The target is a uracil-DNA glycosylase family protein from Alphaproteobacteria.

Target sequence: EQERALIKPPLTVALGATAARSLTGKTVTISRAREAPLTLADGSECWVTVHPSFLLRIPEEDRKAAERARFVEDLRRIKARAEELTS

Starting nanobody, numbered sequentially along the chain: QVQLVESGGGLVQAGGSLRLSCAASRRLSSFYDIAWFRQAPGKEREFVAKIRWSDGTTTYGDSVKGRFTISRDKGKNTVYLQMDSLKPEDTAVYYCAATLYRVVGVDGDVYNYWGQGTQVTVSS

Every structure and every change in binding described here is a computed prediction, not a measurement.

## Candidate 1

Does binding survive the binder swaps Tyr32Asn and Tyr101Arg intact?

Result: No, it is predicted to weaken sharply, so the starting nanobody remains the working design. Tyr32 in CDR1 rests on the target's Pro9, and Tyr101 in CDR3 on its Leu11, Val13, Ile78 and Ala82. The variant has no reliably modelled binding position. Arginine's charge plausibly suits that hydrophobic patch poorly, though either swap could be responsible.

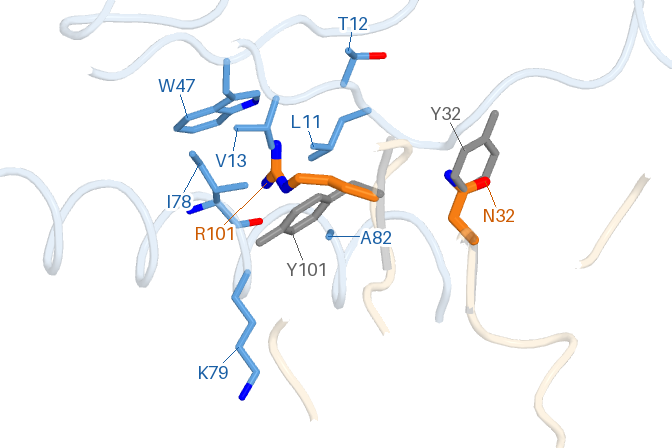
Tyr101Arg and Tyr32Asn laid onto the earlier pose near target Leu11, Val13, Ile78 and Ala82, with old side chains gray, new ones orange and target residues blue. Only one of the repeated predictions is pictured each time, with dashes for its possible hydrogen bonds; the discussion ignores those that don't recur across predictions.

## Candidate 2

Suppose someone swaps in Tyr101Val and Asn112Trp, both in CDR3. Is that an upgrade?

Result: Yes, a predicted upgrade, and both enter the working design. Val101 keeps the target's Leu11 and Val13 but gives up Ile78 and Ala82. Trp112 picks up Ile78 while keeping asparagine's contact with target Lys79. The two may be complementary, with the smaller valine leaving room for tryptophan against the target's helix.

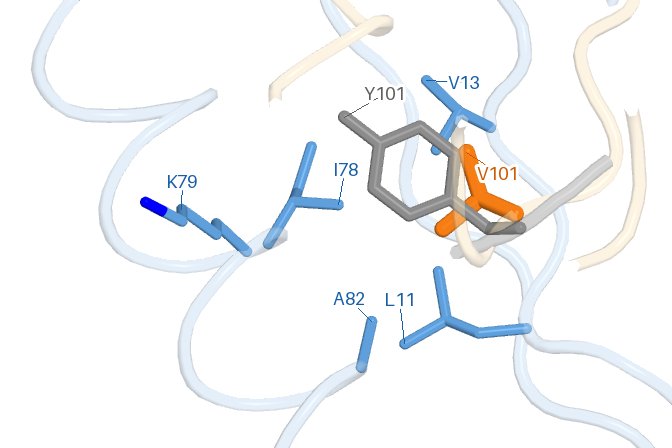
Tyr101Val beside target Leu11, Val13, Ile78 and Ala82.

## Candidate 3

With Leu100Pro and Asp109Ala in CDR3, does the binder become less sticky?

Result: Yes, less sticky in the prediction. Leu100 lies against the target's helical Ala82 and Glu83, whereas proline only grazes its Pro10. Ala109 still meets target Phe71, as aspartate does. Binder Trp112 also loses target Ile78, so proline may be disturbing how the loop meets the helix.

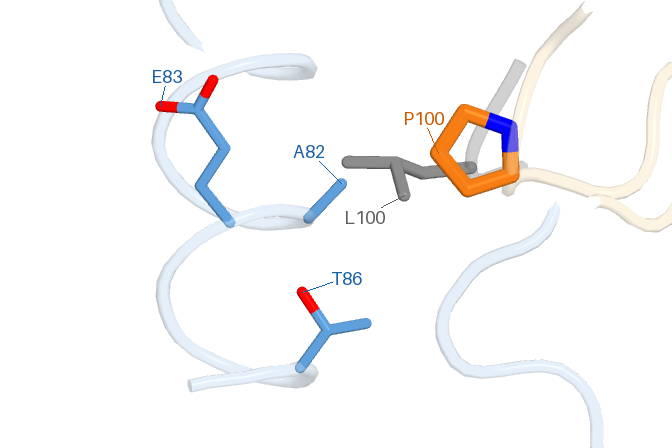
Leu100Pro with target Ala82, Glu83 and Thr86.

## Candidate 4

Would Val103Leu and Gly105Ala in CDR3 make the binder better?

Result: Probably not; it looks far worse. Leu103 adds target Val13 to valine's contact with Leu15, and Ala105 reaches Leu15 where glycine has no steady partner. The added contacts do not explain the loss. Extra bulk might strain this stretch, where binder Arg102 and Val104 pair backbone to backbone with the target's strand.

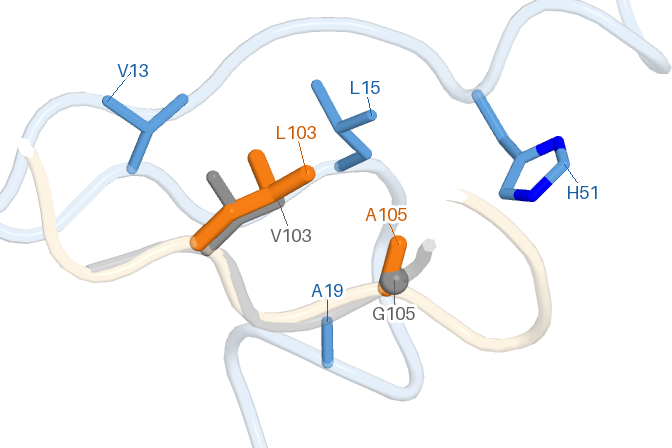
Val103Leu and Gly105Ala among target Val13, Leu15, Ala19 and His51.

## Candidate 5

How would Gly105Thr and Asp107Trp in CDR3 change the interaction with the target?

Result: They are predicted to weaken it. Thr105, like glycine, finds no lasting contact, and Trp107 touches the same target residues as aspartate, Leu15 and Pro52. The contacts offer no explanation, although the loop may need glycine's backbone freedom.

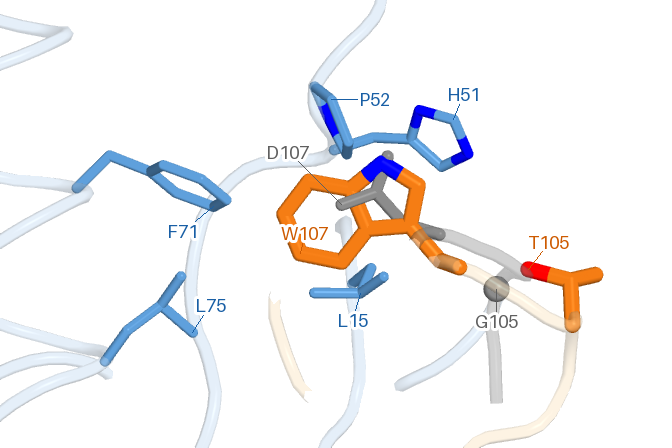
Asp107Trp and Gly105Thr near target Leu15, His51 and Pro52.

## Candidate 6

Does binding come through Val101Ile and Gly105Tyr intact?

Result: No, predicted binding drops steeply. In the working design, Val101 sits on target Leu11 and Val13, and Gly105 has no steady partner. The variant cannot be placed on the target with confidence. Replacing glycine with an aromatic ring is the more drastic change, but isoleucine cannot be cleared.

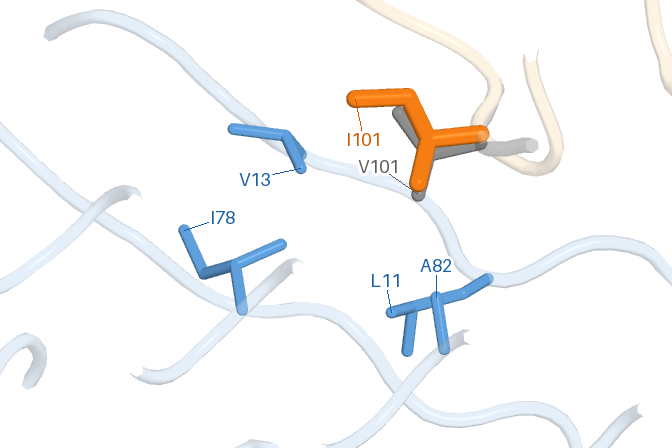
Val101Ile with target Leu11, Val13, Ile78 and Ala82.

## Candidate 7

Suppose Leu100Asn and Val101Tyr go in together. Is that an upgrade?

Result: No, a large predicted downgrade. Asn100 trades leucine's firm contact with target Ala82 and Glu83 for a few glancing ones. Tyr101 regains target Ile78 and Ala82, but binder Trp112 loses Ile78. The two rings may compete for one spot, and the small, polar asparagine probably covers the helix poorly.

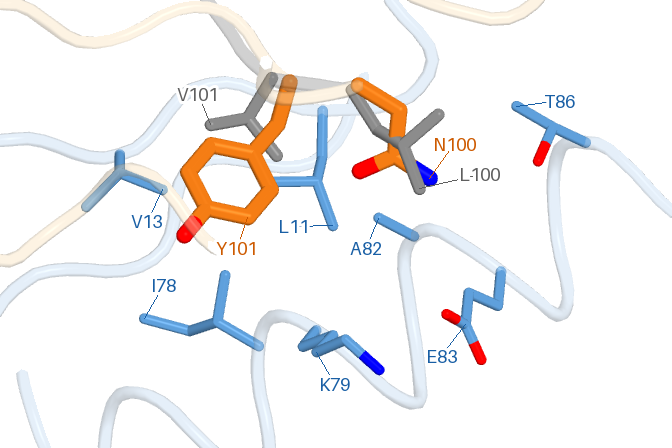
Val101Tyr and Leu100Asn near target Leu11, Val13, Ile78, Ala82 and Glu83.

## Candidate 8

Do Arg102Asn and Trp112Glu in CDR3 leave the binder less sticky?

Result: Yes, far less sticky as modelled. Asn102 keeps the backbone hydrogen bonds to target Leu11 and Val13 and the contact with Thr12, but touches Pro9 instead of Pro10 as the binder shifts. Glu112 keeps target Lys79 and loses Ile78. An opposite charge near the lysine seems insufficient to offset these changes.

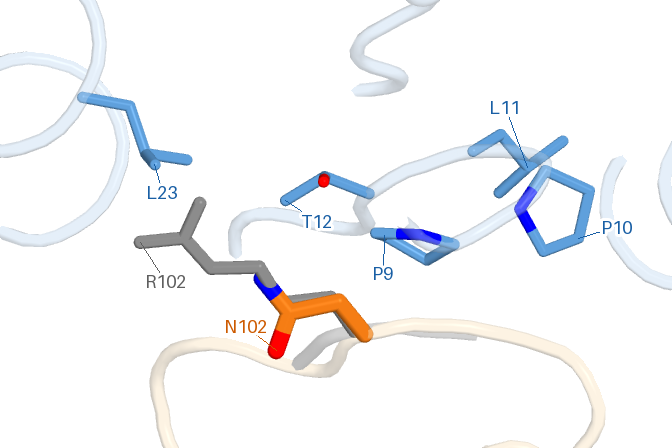
Arg102Asn beside target Pro9, Pro10, Leu11 and Thr12.

## Candidate 9

Would Tyr113Gln, at the end of CDR3, make the binder better?

Result: Probably not; predicted binding looks about the same, and tyrosine stays. Tyr113 hydrogen-bonds to target Glu83, while glutamine makes no steady contact. That bond appears to add little, perhaps because water can satisfy the same groups.

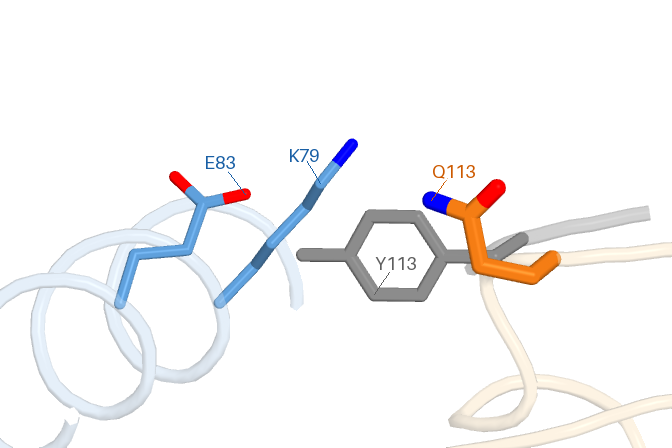
Tyr113Gln with target Lys79 and Glu83.

## Candidate 10

How would Asp33Glu in CDR1 and Asp109Tyr in CDR3 change the interaction?

Result: They are predicted to strengthen it, and both join the working design. Position 33 makes no steady target contact with either side chain. Asp109 touches only target Phe71, whereas tyrosine also covers Leu15 and Pro52, and binder Val106 gains target His51 and Pro52. A ring plausibly suits this nonpolar surface better than a charge, though neither swap is tested alone.

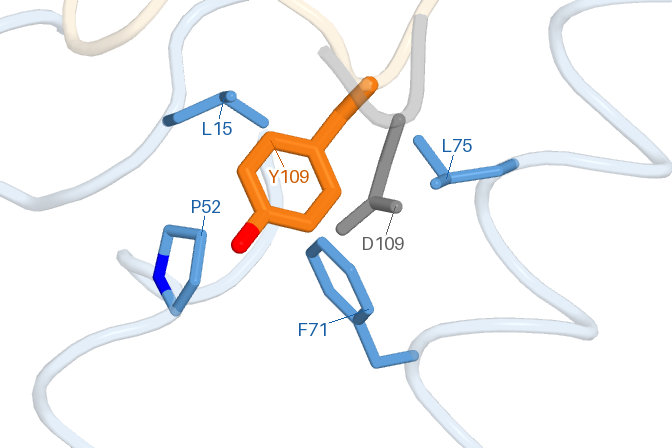
Asp109Tyr among target Leu15, Pro52, Phe71 and Leu75.

## Candidate 11

Does binding survive Tyr109Val and Tyr113Arg intact?

Result: No, it weakens greatly in the prediction. Val109 loses target Phe71 and only brushes Leu15, Pro52 and Leu75, probably being too short to replace the ring. Arg113 turns tyrosine's hydrogen bond with target Glu83 into a salt bridge, but brings positive charge close to target Lys79, which may cancel the benefit.

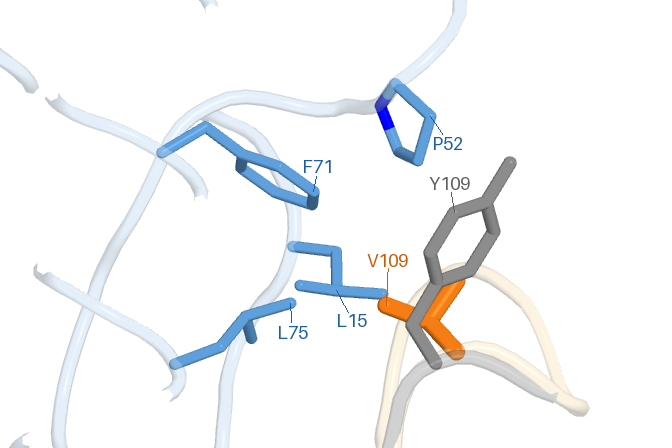
Tyr109Val near target Leu15, Pro52, Phe71 and Leu75.

## Candidate 12

Suppose someone swaps in Trp53Tyr in CDR2 and Gly105Glu in CDR3. Is that an upgrade?

Result: No, a predicted downgrade. Neither ring at 53 holds a target contact. Glu105 presses on target Leu15 and His51, which glycine only skims, while binder Val106 loses His51 and Pro52, and binder Tyr109 loses Pro52. A side chain at 105 may push its neighbors out of place.

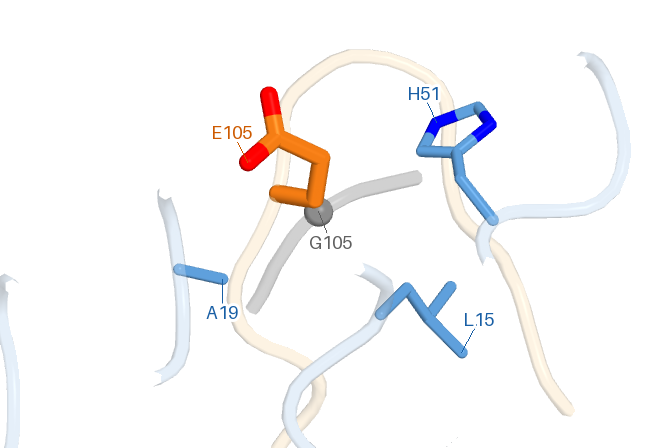
Gly105Glu with target Leu15, Ala19 and His51.

## Candidate 13

With Val103Asp, does the binder become less sticky?

Result: Yes, it is predicted to be much less sticky. Valine rests on target Leu15, whereas aspartate only grazes Val13, and binder Val104 loses its backbone hydrogen bond to Leu15. This lone swap suggests that a charge against these hydrophobic residues loosens the strand pairing itself.

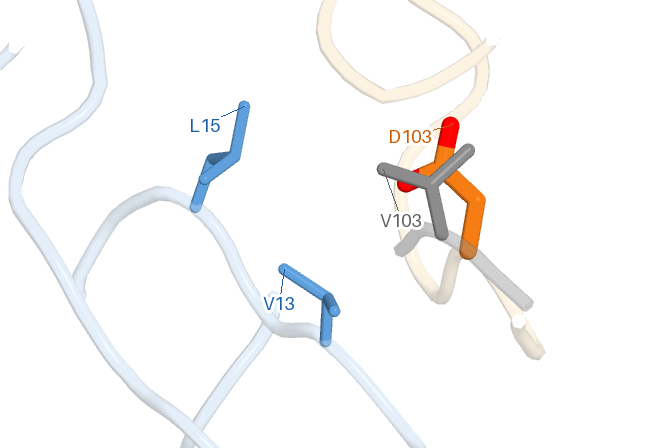
Val103Asp beside target Val13 and Leu15.

## Candidate 14

Would Val106Pro in CDR3 make the binder better?

Result: Probably, yes; predicted binding improves, and proline enters the working design. Valine touches target Leu15, His51 and Pro52. Proline settles on His51 alone and adds a backbone hydrogen bond to it. Binder Val110 gains target Leu75, although binder Tyr109 loses Pro52 and Phe71. Proline's rigid ring may hold the loop in a favorable shape.

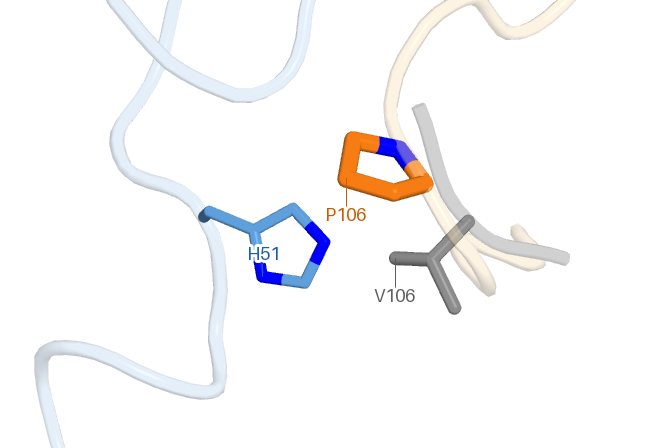
Val106Pro at target His51, with the old binder laid onto the new pose.

## Candidate 15

How would Arg102Phe and Trp112Glu change the interaction?

Result: They are predicted to weaken it greatly. Phe102 retains the backbone bonds to target Leu11 and Val13 but exchanges Pro10 and Thr12 for Pro9. Glu112 again keeps target Lys79 without Ile78. Losing tryptophan's hydrophobic cover could explain both this result and candidate 8, but both also remove Arg102.

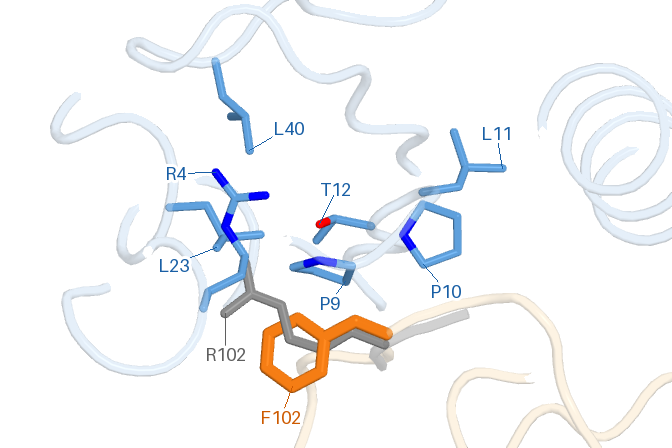
Arg102Phe near target Pro9, Pro10, Leu11 and Thr12.

## Candidate 16

Does binding stay intact with Val101Ile and Gly108Ile in CDR3?

Result: No, the prediction is weaker. Ile101 meets the same target residues as valine, Leu11 and Val13. Gly108 skims target Leu15 and His51, while Ile108 lies against Leu15 and Pro52, and binder Val110 loses target Leu75. Added bulk at either position may crowd the loop.

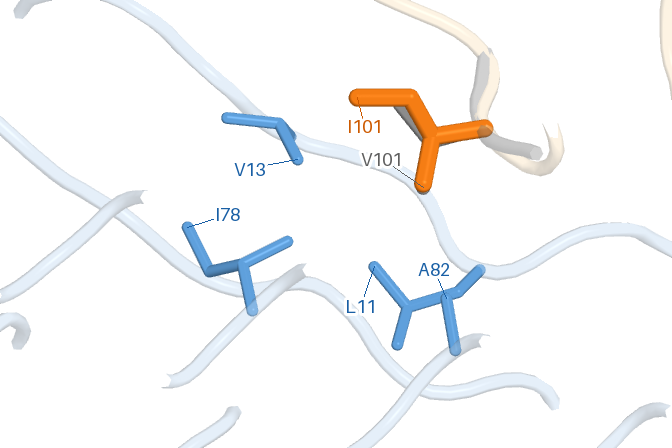
Val101Ile among target Leu11, Val13, Ile78 and Ala82.

## Candidate 17

Suppose Leu100Tyr goes in alone. Is that an upgrade?

Result: No, more of a wash in the prediction, so leucine stays. Tyrosine keeps target Ala82 and Glu83 and extends to Thr86. Compared with proline and asparagine, this suggests that a sizeable side chain lying along the helix helps, while further reach adds little.

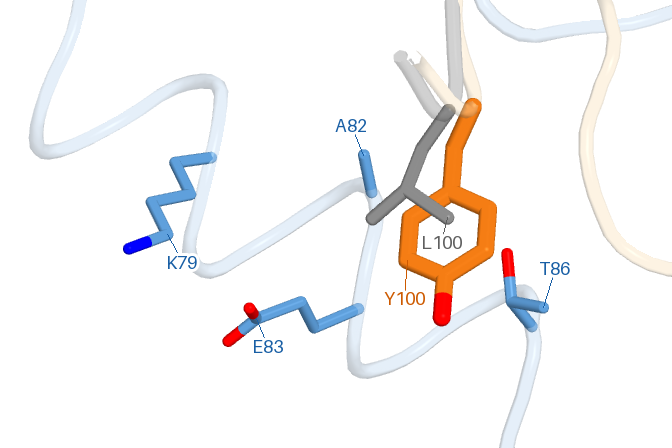
Leu100Tyr with target Ala82, Glu83 and Thr86.

## Candidate 18

Do Val101Tyr and Trp112Asn make the binder less sticky?

Result: Yes, far less sticky by prediction. These swaps undo candidate 2. Tyr101 reaches target Ile78 and Ala82 again, Asn112 keeps only target Lys79, and binder Arg102 loses target Pro10. The result supports valine and tryptophan as a pair, with Ile78 apparently better covered from position 112.

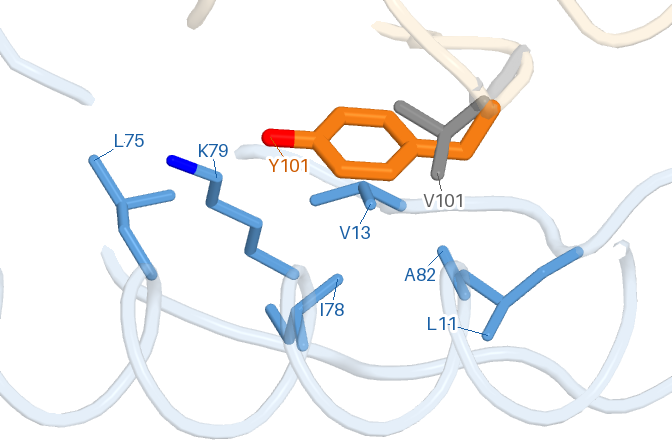
Val101Tyr beside target Leu11, Val13, Ile78 and Ala82.

## Candidate 19

Would Pro106Ser make the binder better?

Result: Probably not; predicted binding looks worse. Serine loses proline's backbone hydrogen bond to target His51 and only brushes His51 and Leu15. Binder Tyr109 regains target Pro52 and Phe71, while binder Val110 loses Leu75. Proline thus outperforms both serine and valine, which fits a benefit from its rigidity.

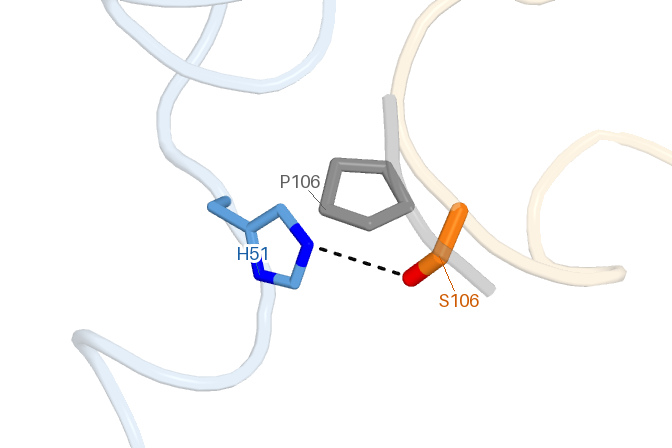
Pro106Ser at target His51.

## What the target wants

The best design is candidate 14, which carries Asp33Glu, Tyr101Val, Val106Pro, Asp109Tyr and Asn112Trp and is predicted to bind far better than the starting nanobody.

Its sequence: QVQLVESGGGLVQAGGSLRLSCAASRRLSSFYEIAWFRQAPGKEREFVAKIRWSDGTTTYGDSVKGRFTISRDKGKNTVYLQMDSLKPEDTAVYYCAATLVRVVGPDGYVYWYWGQGTQVTVSS

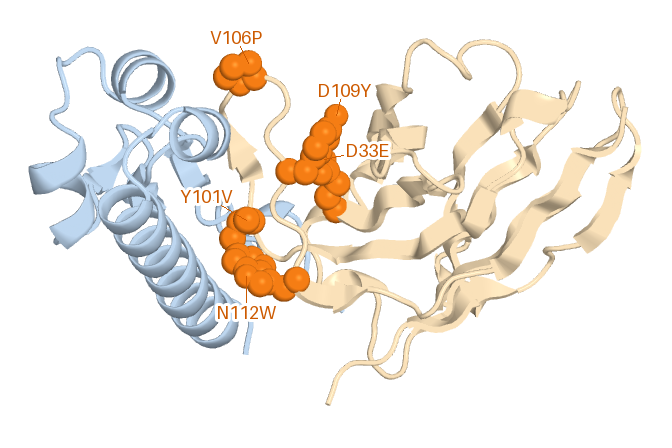
The whole final complex, with the target pale blue, the binder pale orange and side chains that differ from the start as orange spheres.

The predictions favor an interface carried by CDR3. Binder Arg102 and Val104 form backbone hydrogen bonds with target Leu11, Val13 and Leu15, and Val104 also touches Ala19 and Leu23. Beside them, compact hydrophobic valines are favored at 101 and 103. CDR1 adds contacts from Tyr32 to target Pro10 and from Arg26 to target Glu83.

Along the target's helix, the favored binder has tryptophan at 112 over Ile78 and Lys79, leucine or tyrosine at 100 on Ala82 and Glu83, and Val110 on Leu75. Position 113 accepts tyrosine or glutamine. Near target His51, proline is favored at 106. Tyrosine at 109 arrives in an improving pair, but its role is uncertain because it has no firm contact in the final complex.

The clearest things to avoid are aspartate at 103 and serine in place of Pro106. Variants that replace Gly105, Gly108, Arg102 or Trp112 also all lose predicted binding, though each carries a second swap. Extra contacts alone are a poor guide: the predictions favor hydrophobic side chains that fit while leaving the loop's shape and strand pairing undisturbed.